Engineer: Which surface of the target does this antibody Fv cover?

The target, a putative transcriptional regulator from the TACK group: MARRRSRLQIYLDVLKVVASGVHKPTQIMYKCNLSWVPLKEILNSLVDRDLIRVREVGKRRVYEITEKGWNVIRYFDRAFKEMGKLIYVSAK

The starting binder: VH: EVQLVESGGGLVKPGGSLRLSCAASGFTFSKAWMNWVRQAPGKGLEWVGRIGSKASGSPTDYAAPVKGRFTISRDDSKNTLYLQMNSLKSEDTAVYYCTTAGGEFPSYRGFGYWGQGTLVTVSS VL: QSVLTQPPSVSGAPGQRVTISCTGSSSDIGDQAAMYWYQQLPGTAPKLIIYGTDLPSSGVPDRFSASKSGPSASLAITGLQAEDEADYYCQSIDYYDLFVAVFGTGTKVTVL

Computed backbone of the complex, before any changes:
Amino acid sequence: MARRRSRLQIYLDVLKVVASGVHKPTQIMYKCNLSWVPLKEILNSLVDRDLIRVREVGKRRVYEITEKGWNVIRYFDRAFKEMGKLIYVSAK
Amino acid sequence: EVQLVESGGGLVKPGGSLRLSCAASGFTFSKAWMNWVRQAPGKGLEWVGRIGSKASGSPTDYAAPVKGRFTISRDDSKNTLYLQMNSLKSEDTAVYYCTTAGGEFPSYRGFGYWGQGTLVTVSS
Amino acid sequence: QSVLTQPPSVSGAPGQRVTISCTGSSSDIGDQAAMYWYQQLPGTAPKLIIYGTDLPSSGVPDRFSASKSGPSASLAITGLQAEDEADYYCQSIDYYDLFVAVFGTGTKVTVL
């Protein structure tokens, strides 16, 4: 049985990998289990919304989290933790 | 050009309180996420906590051993970071460093700028 | 409780290559996040030398390099010099809690 990630979860996965200090697009691709074309579209969307930015370090393009992007992660992390507490209590 | 200068360390008895300061210059302090890291004598580095930028609402996060006892605050008008330490224990004895990535980037760049540290000794 | 484990010490003669390993005690802390490396000379504050797993900080000599494969990271120093004698720390963040930084246990590098 195959399970698909929602579009929101895919964007959050990419955002969190960048926020964890991973900067190479090929590494982001592997860690997020995405092929190149979908990843590039997601990265461009995140850049357009100022959730990440591109910098050049030597000859390399490096993707970096912005403060706005960090705040998005914080909001979702807190929401998921609160929902987790609810689910845990309900399972008892 | 970035400078971080800690002060306020000293000798304190268990159960006591102490407030550390970190004077910052050479970067836009209000945009910076600021951290405290400590190092017990002869031991390794231990992250204590962090306070975010003013624009982020200055959120705080703490390591488990200090949560509820330590409070991080900032005064952006004075470019100063603070650590209020209450209910001090002997295991809190350490050199305390303030540290930051500087500028507008949060923690992804690591702790690139460090002060000289200030020693806190908790002993009866 | 997440821990980054390093060997307590490594040593080498001048000109040799030394490596320092850093491994997460849990696959979730060591697998997903980037690794950072700090040099601490005796009596001084730590200095960031590698960020983003493999990016050198400003002014860091080319003889310092780093890499990571899954939960295992490595700092390499080639052309070892007397001035490299220091303590070295890796550092990462908890991927499931991006607000918590975790430092490694530290490695003393001795130049023979």

Analyst: It covers helical stretches around target S20 and E67 to D77, the G21 to K24 loop, and strands bearing R55 and E64. Binder residues are marked VH or VL, with each chain numbered sequentially. All structures and outcomes here are computed, not measured.

Engineer: The opening round is VH P59V/P106N, where the prolines rest against target R74 and W70 respectively. What happens?

Analyst: The pair is predicted to be neutral and is not kept. Valine still meets R74, while asparagine finds no lasting partner and VH S56 loses its hydrogen bonds. The contacts don't explain why these losses are tolerated.

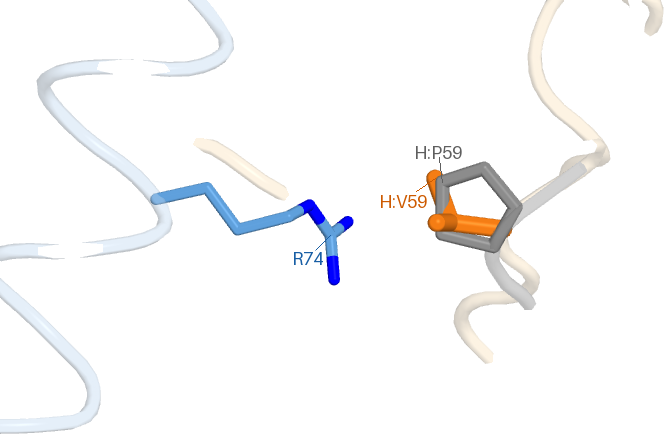
VH P59V beside target R74, with the old side chain gray, the new one orange and target residues blue. Each close-up shows one of several predicted models, with close polar atoms joined by dashes; the text counts only contacts that most of the models share.

Engineer: VL F99 lies against target W70 and R74. What about VL F99D?

Analyst: It is predicted to be tolerated, without improvement, so the start remains the running best. Aspartate hydrogen-bonds to W70 and forms a salt bridge with R74, which may offset the lost ring.

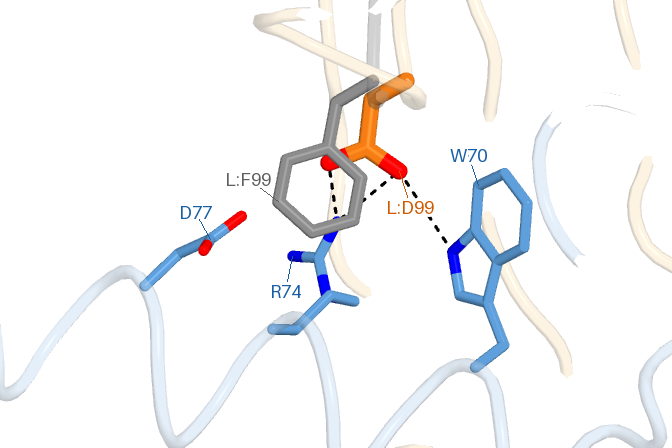
VL F99D with target W70, R74 and D77.

Engineer: And VH Y108G? That tyrosine leans on target E64 and hydrogen-bonds to it.

Analyst: This is predicted to be beneficial and becomes the running best. Glycine makes no stable contact, but VH F105 now reaches target W70 and VL Y95 reaches S20. Removing bulk may let the loops settle differently.

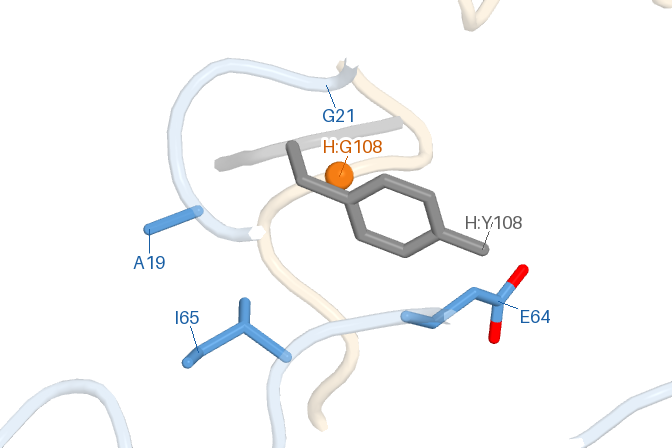
VH Y108G with target A19, G21, E64 and I65.

Engineer: VL F99 now touches target W70, R74 and D77. How does VL F99Q fare?

Analyst: It scores far below the running best, and the binder cannot be placed reliably. Glutamine offers neither the ring nor aspartate's charge, a plausible cause, though aspartate was assessed in a different background.

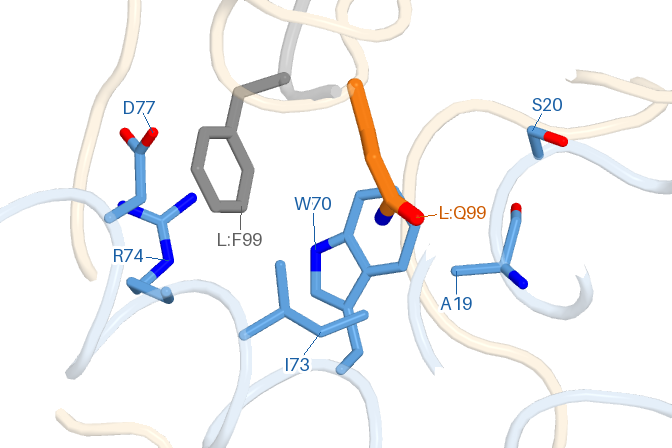
VL F99Q overlaid on the earlier pose, with target W70, I73, R74 and D77.

Engineer: Take VL Y51R/I93L. The framework tyrosine hydrogen-bonds to target R55, and the isoleucine sits against S20.

Analyst: The predicted effect is negative. Arginine has no steady partner, leucine contacts target W70 instead, and backbone hydrogen bonds from VL A34 to S20 and VL G52 to H23 disappear. Positive charge near R55 may be unfavorable, but either edit could be responsible.

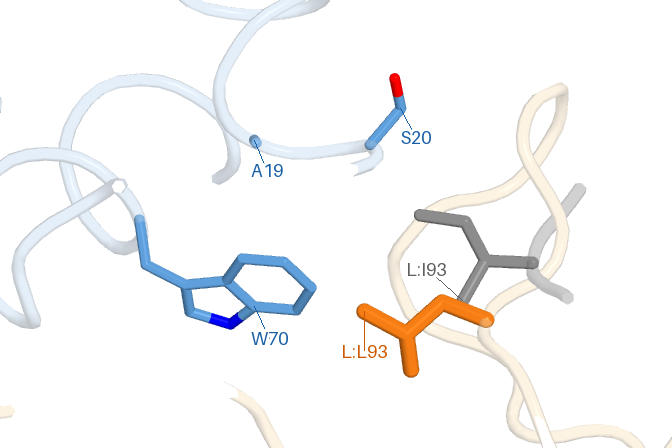
VL I93L with target A19, S20 and W70.

Engineer: VH S56 in CDR-H2 hydrogen-bonds to target E67 and N71. What does VH S56R do?

Analyst: It is predicted to be severely damaging, leaving no trustworthy pose. Although arginine complements E67 in charge, it is probably too long for a spot where serine bonds at close range.

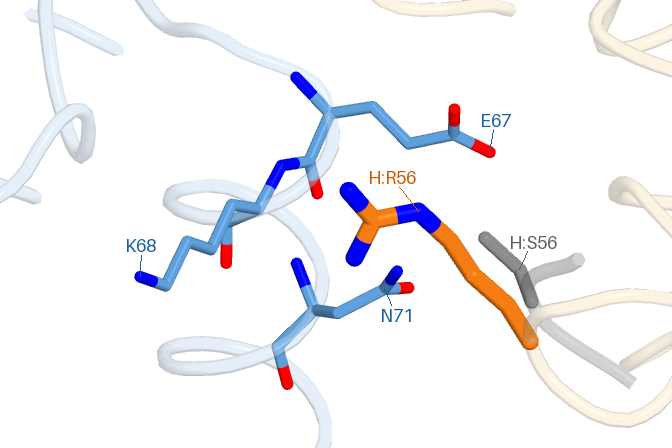
VH S56R overlaid on the earlier pose, with target E67, K68 and N71.

Engineer: What about VL Y51H alone, at the tyrosine that bonds to target R55?

Analyst: It is predicted to weaken binding greatly. Histidine holds no contact, and CDR-H3 changes partners, with VH F105 leaving target E67 and W70 for V57. Both replacements lose the R55 bond, suggesting that tyrosine's reach and hydroxyl matter.

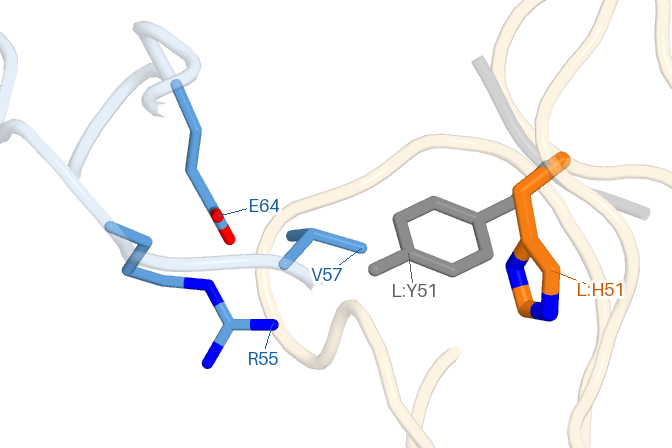
VL Y51H with target R55, V57 and E64.

Engineer: Consider VL Q32M/L55Y. The glutamine grazes target S20, V22 and K31, while the leucine nestles against H23, V57 and V62.

Analyst: The predicted effect is strongly negative, and no dependable arrangement emerges. A ring may crowd leucine's largely nonpolar patch, although the methionine could also contribute.

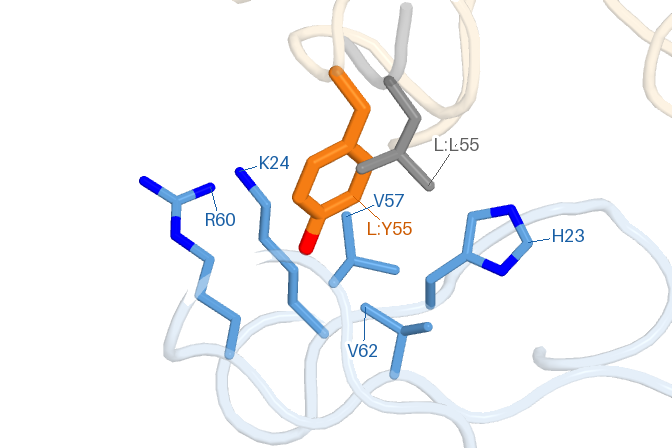
VL L55Y with target H23, V57 and V62.

Engineer: How about VH P59R/VL Y96P? The original proline rests on target R74, and the tyrosine only brushes D77.

Analyst: Together they score far below the running best, with the binder's position unresolved. Arginine might repel R74, which neutral valine would not, or the new proline might distort CDR-L3.

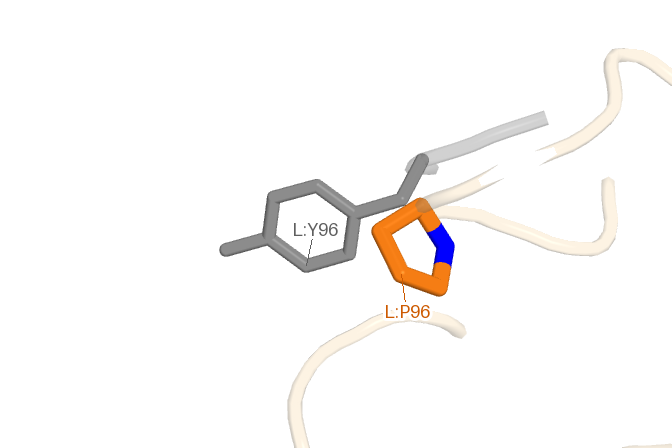
VL Y96P overlaid on the earlier pose, with no target residue near enough to draw.

Engineer: In VH K31N/VL L55F, the lysine has no regular partner, and the leucine again touches target H23, V57 and V62. The result?

Analyst: It is predicted to be highly deleterious, with no credible placement. A second aromatic at VL 55 adds to the suspicion of crowding, but neither was assessed alone.

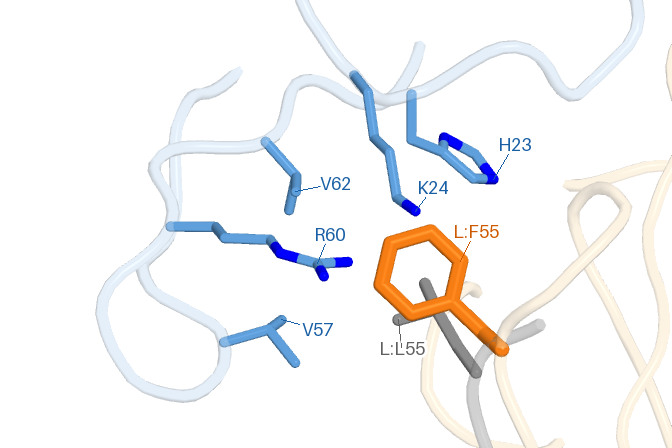
VL L55F with target H23, V57 and V62.

Engineer: VL L98 fits among target K16, S20, W70 and I73. What follows from VL L98I?

Analyst: It is predicted to weaken binding. Isoleucine only skims W70 and I73, while VL Y51 loses its bond to target R55 and VL D54 its salt bridge with R60. Branching nearer the backbone probably alters the fit.

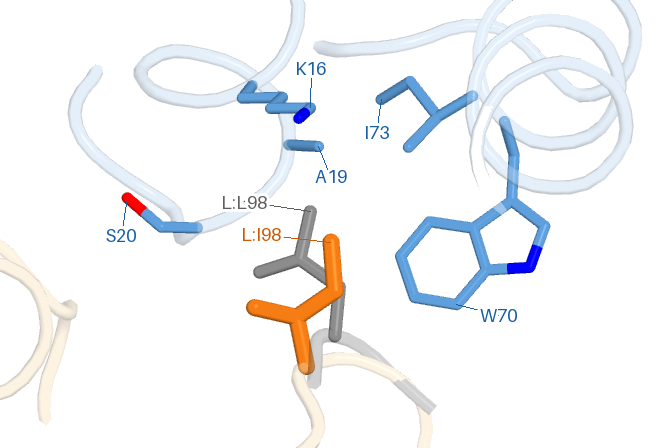
VL L98I with target K16, S20, W70 and I73.

Engineer: And VL A34S/F99I? Alanine bonds backbone to backbone with target S20 and touches G21, while phenylalanine covers W70, R74 and D77.

Analyst: The pair is predicted to be very damaging and yields no reliable pose. Serine could keep the backbone bond but might crowd G21, and isoleucine, like glutamine, supplies neither ring nor negative charge. Their effects can't be separated.

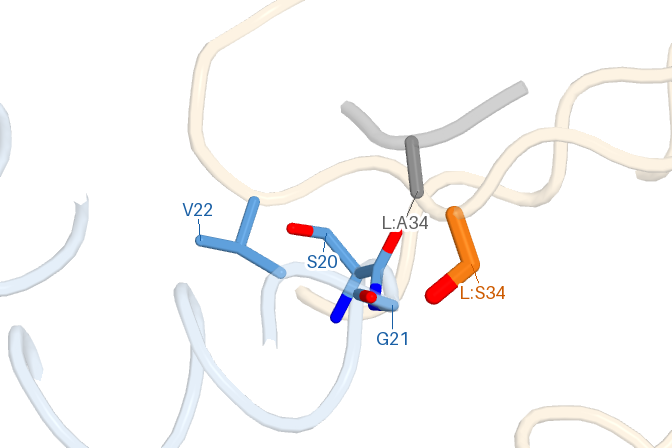
VL A34S overlaid on the earlier pose, with target S20, G21 and V22.

Engineer: What of VH G52Q/S107G? VH G52 has no lasting contact, and the serine lies against target I65.

Analyst: This is predicted to be advantageous, so both edits join VH Y108G in the running best. Glutamine hydrogen-bonds to target E67, N71 and R74. The new glycine lightly touches I65 and W70, and VH P106 settles on T66 and E67, though VH F105 and VL L98 leave W70. An amide that both donates and accepts hydrogen bonds plausibly suits this polar helix, but a more flexible CDR-H3 may also help.

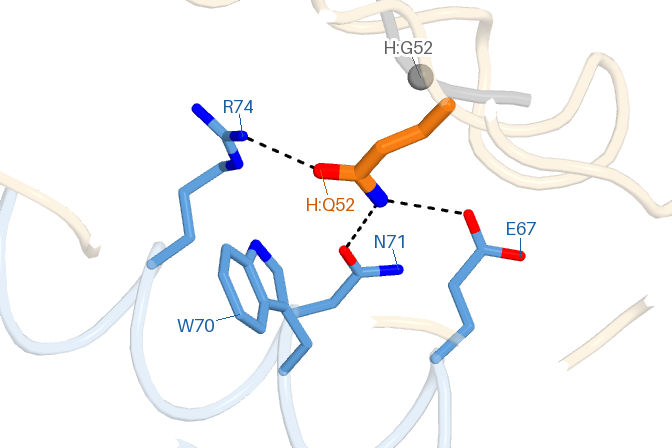
VH G52Q with target E67, W70, N71 and R74.

Engineer: Next is VH S56K/VL G52D. The serine bonds to target E67 and N71, and the glycine's backbone to H23.

Analyst: It scores far below the new running best, without a convincing pose. Lysine may be too long at VH 56, as arginine seems to be, though the aspartate could share the blame.

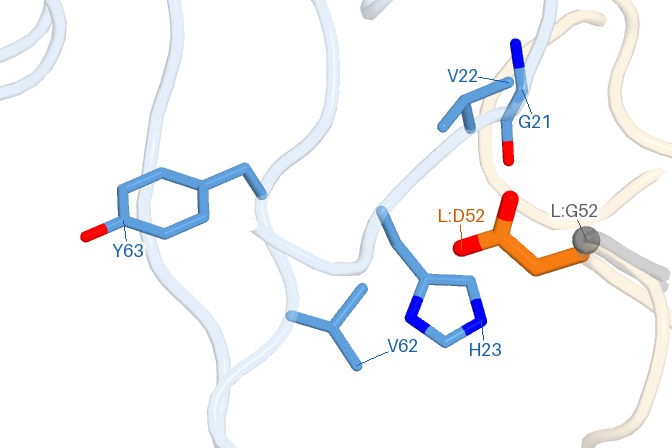
VL G52D overlaid on the earlier pose, with target G21, H23 and V62.

Engineer: VL L98 now rests on target D77. How does VL L98I fare in this setting?

Analyst: Again it is predicted to be deleterious. Isoleucine keeps no steady contact, and VL Y51, I93 and Y95 lose target R55, S20 and K16 respectively. Leucine's shape seems preferred in both backgrounds.

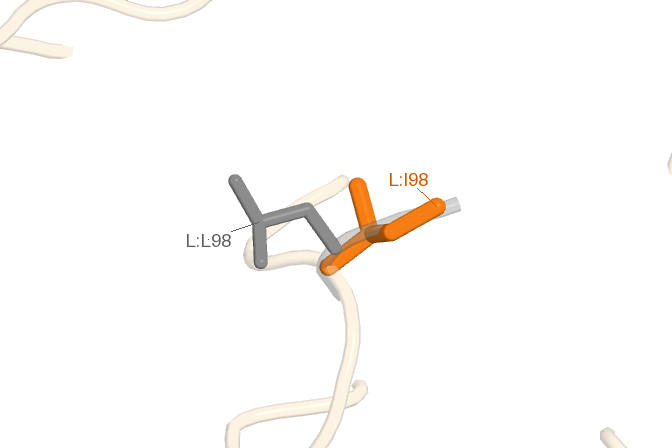
VL L98I with the old binder overlaid on the new pose and no target residue near enough to draw.

Engineer: And VL G52K/Y95H? The glycine's backbone bonds to target H23, and the tyrosine lies along K16 and S20.

Analyst: The predicted effect is negative. Lysine stretches over target H23, V62 and E64, but histidine has no stable partner. Losing tyrosine's packing may outweigh the new contacts, or lysine may itself fit poorly.

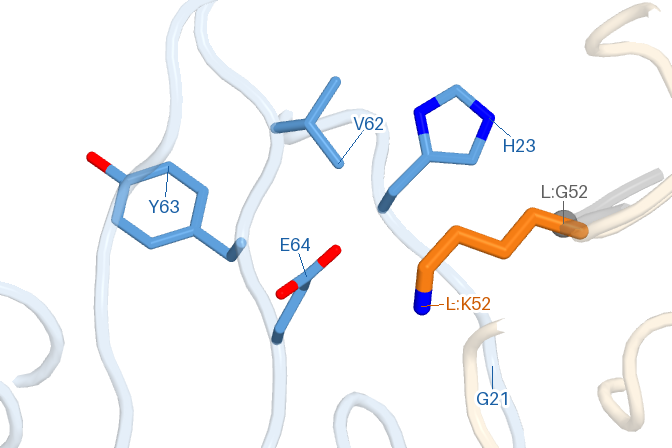
VL G52K with target H23, V62 and E64.

Engineer: Which design comes out best overall?

Analyst: The one carrying VH G52Q/S107G/Y108G. It scores far above the start, with moderate confidence in its modelled interface.

Its sequence: VH: EVQLVESGGGLVKPGGSLRLSCAASGFTFSKAWMNWVRQAPGKGLEWVGRIQSKASGSPTDYAAPVKGRFTISRDDSKNTLYLQMNSLKSEDTAVYYCTTAGGEFPGGRGFGYWGQGTLVTVSS VL: QSVLTQPPSVSGAPGQRVTISCTGSSSDIGDQAAMYWYQQLPGTAPKLIIYGTDLPSSGVPDRFSASKSGPSASLAITGLQAEDEADYYCQSIDYYDLFVAVFGTGTKVTVL

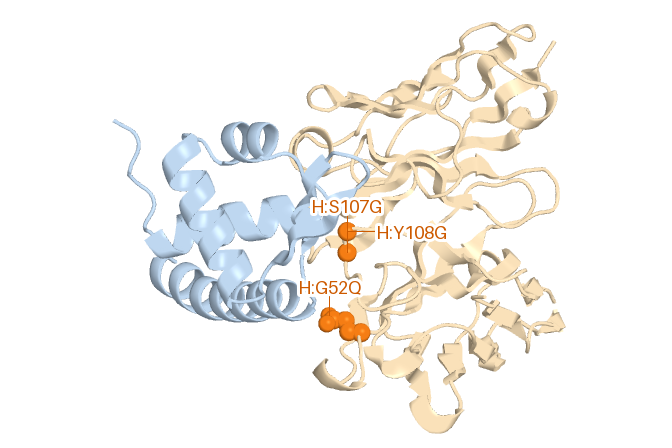
The whole final complex, with the target pale blue, the binder pale orange and side chains that differ from the start as orange spheres.

Engineer: So what does this target want from a binder?

Analyst: The predictions favor uncharged hydrogen-bonding side chains facing target E67 and N71, supplied by VH W33, Q52, S53 and S56, with acidic VH D61 opposite R74. They also favor glycines at VH 107 and 108, although only Y108G shows its benefit alone.

In VL, they favor Y51 reaching target R55, small A34 and G52 making backbone bonds to S20 and H23, acidic D54 near K24 and R60, and L55, Y95 and L98 for packing. VL 99 suits phenylalanine against W70, with aspartate tolerated in the starting design.

They argue against long cationic residues at VH 56, histidine at VL 51, isoleucine at VL 98 and glutamine at VL 99. Aromatics at VL 55 also look unfavorable, though that rests on paired edits.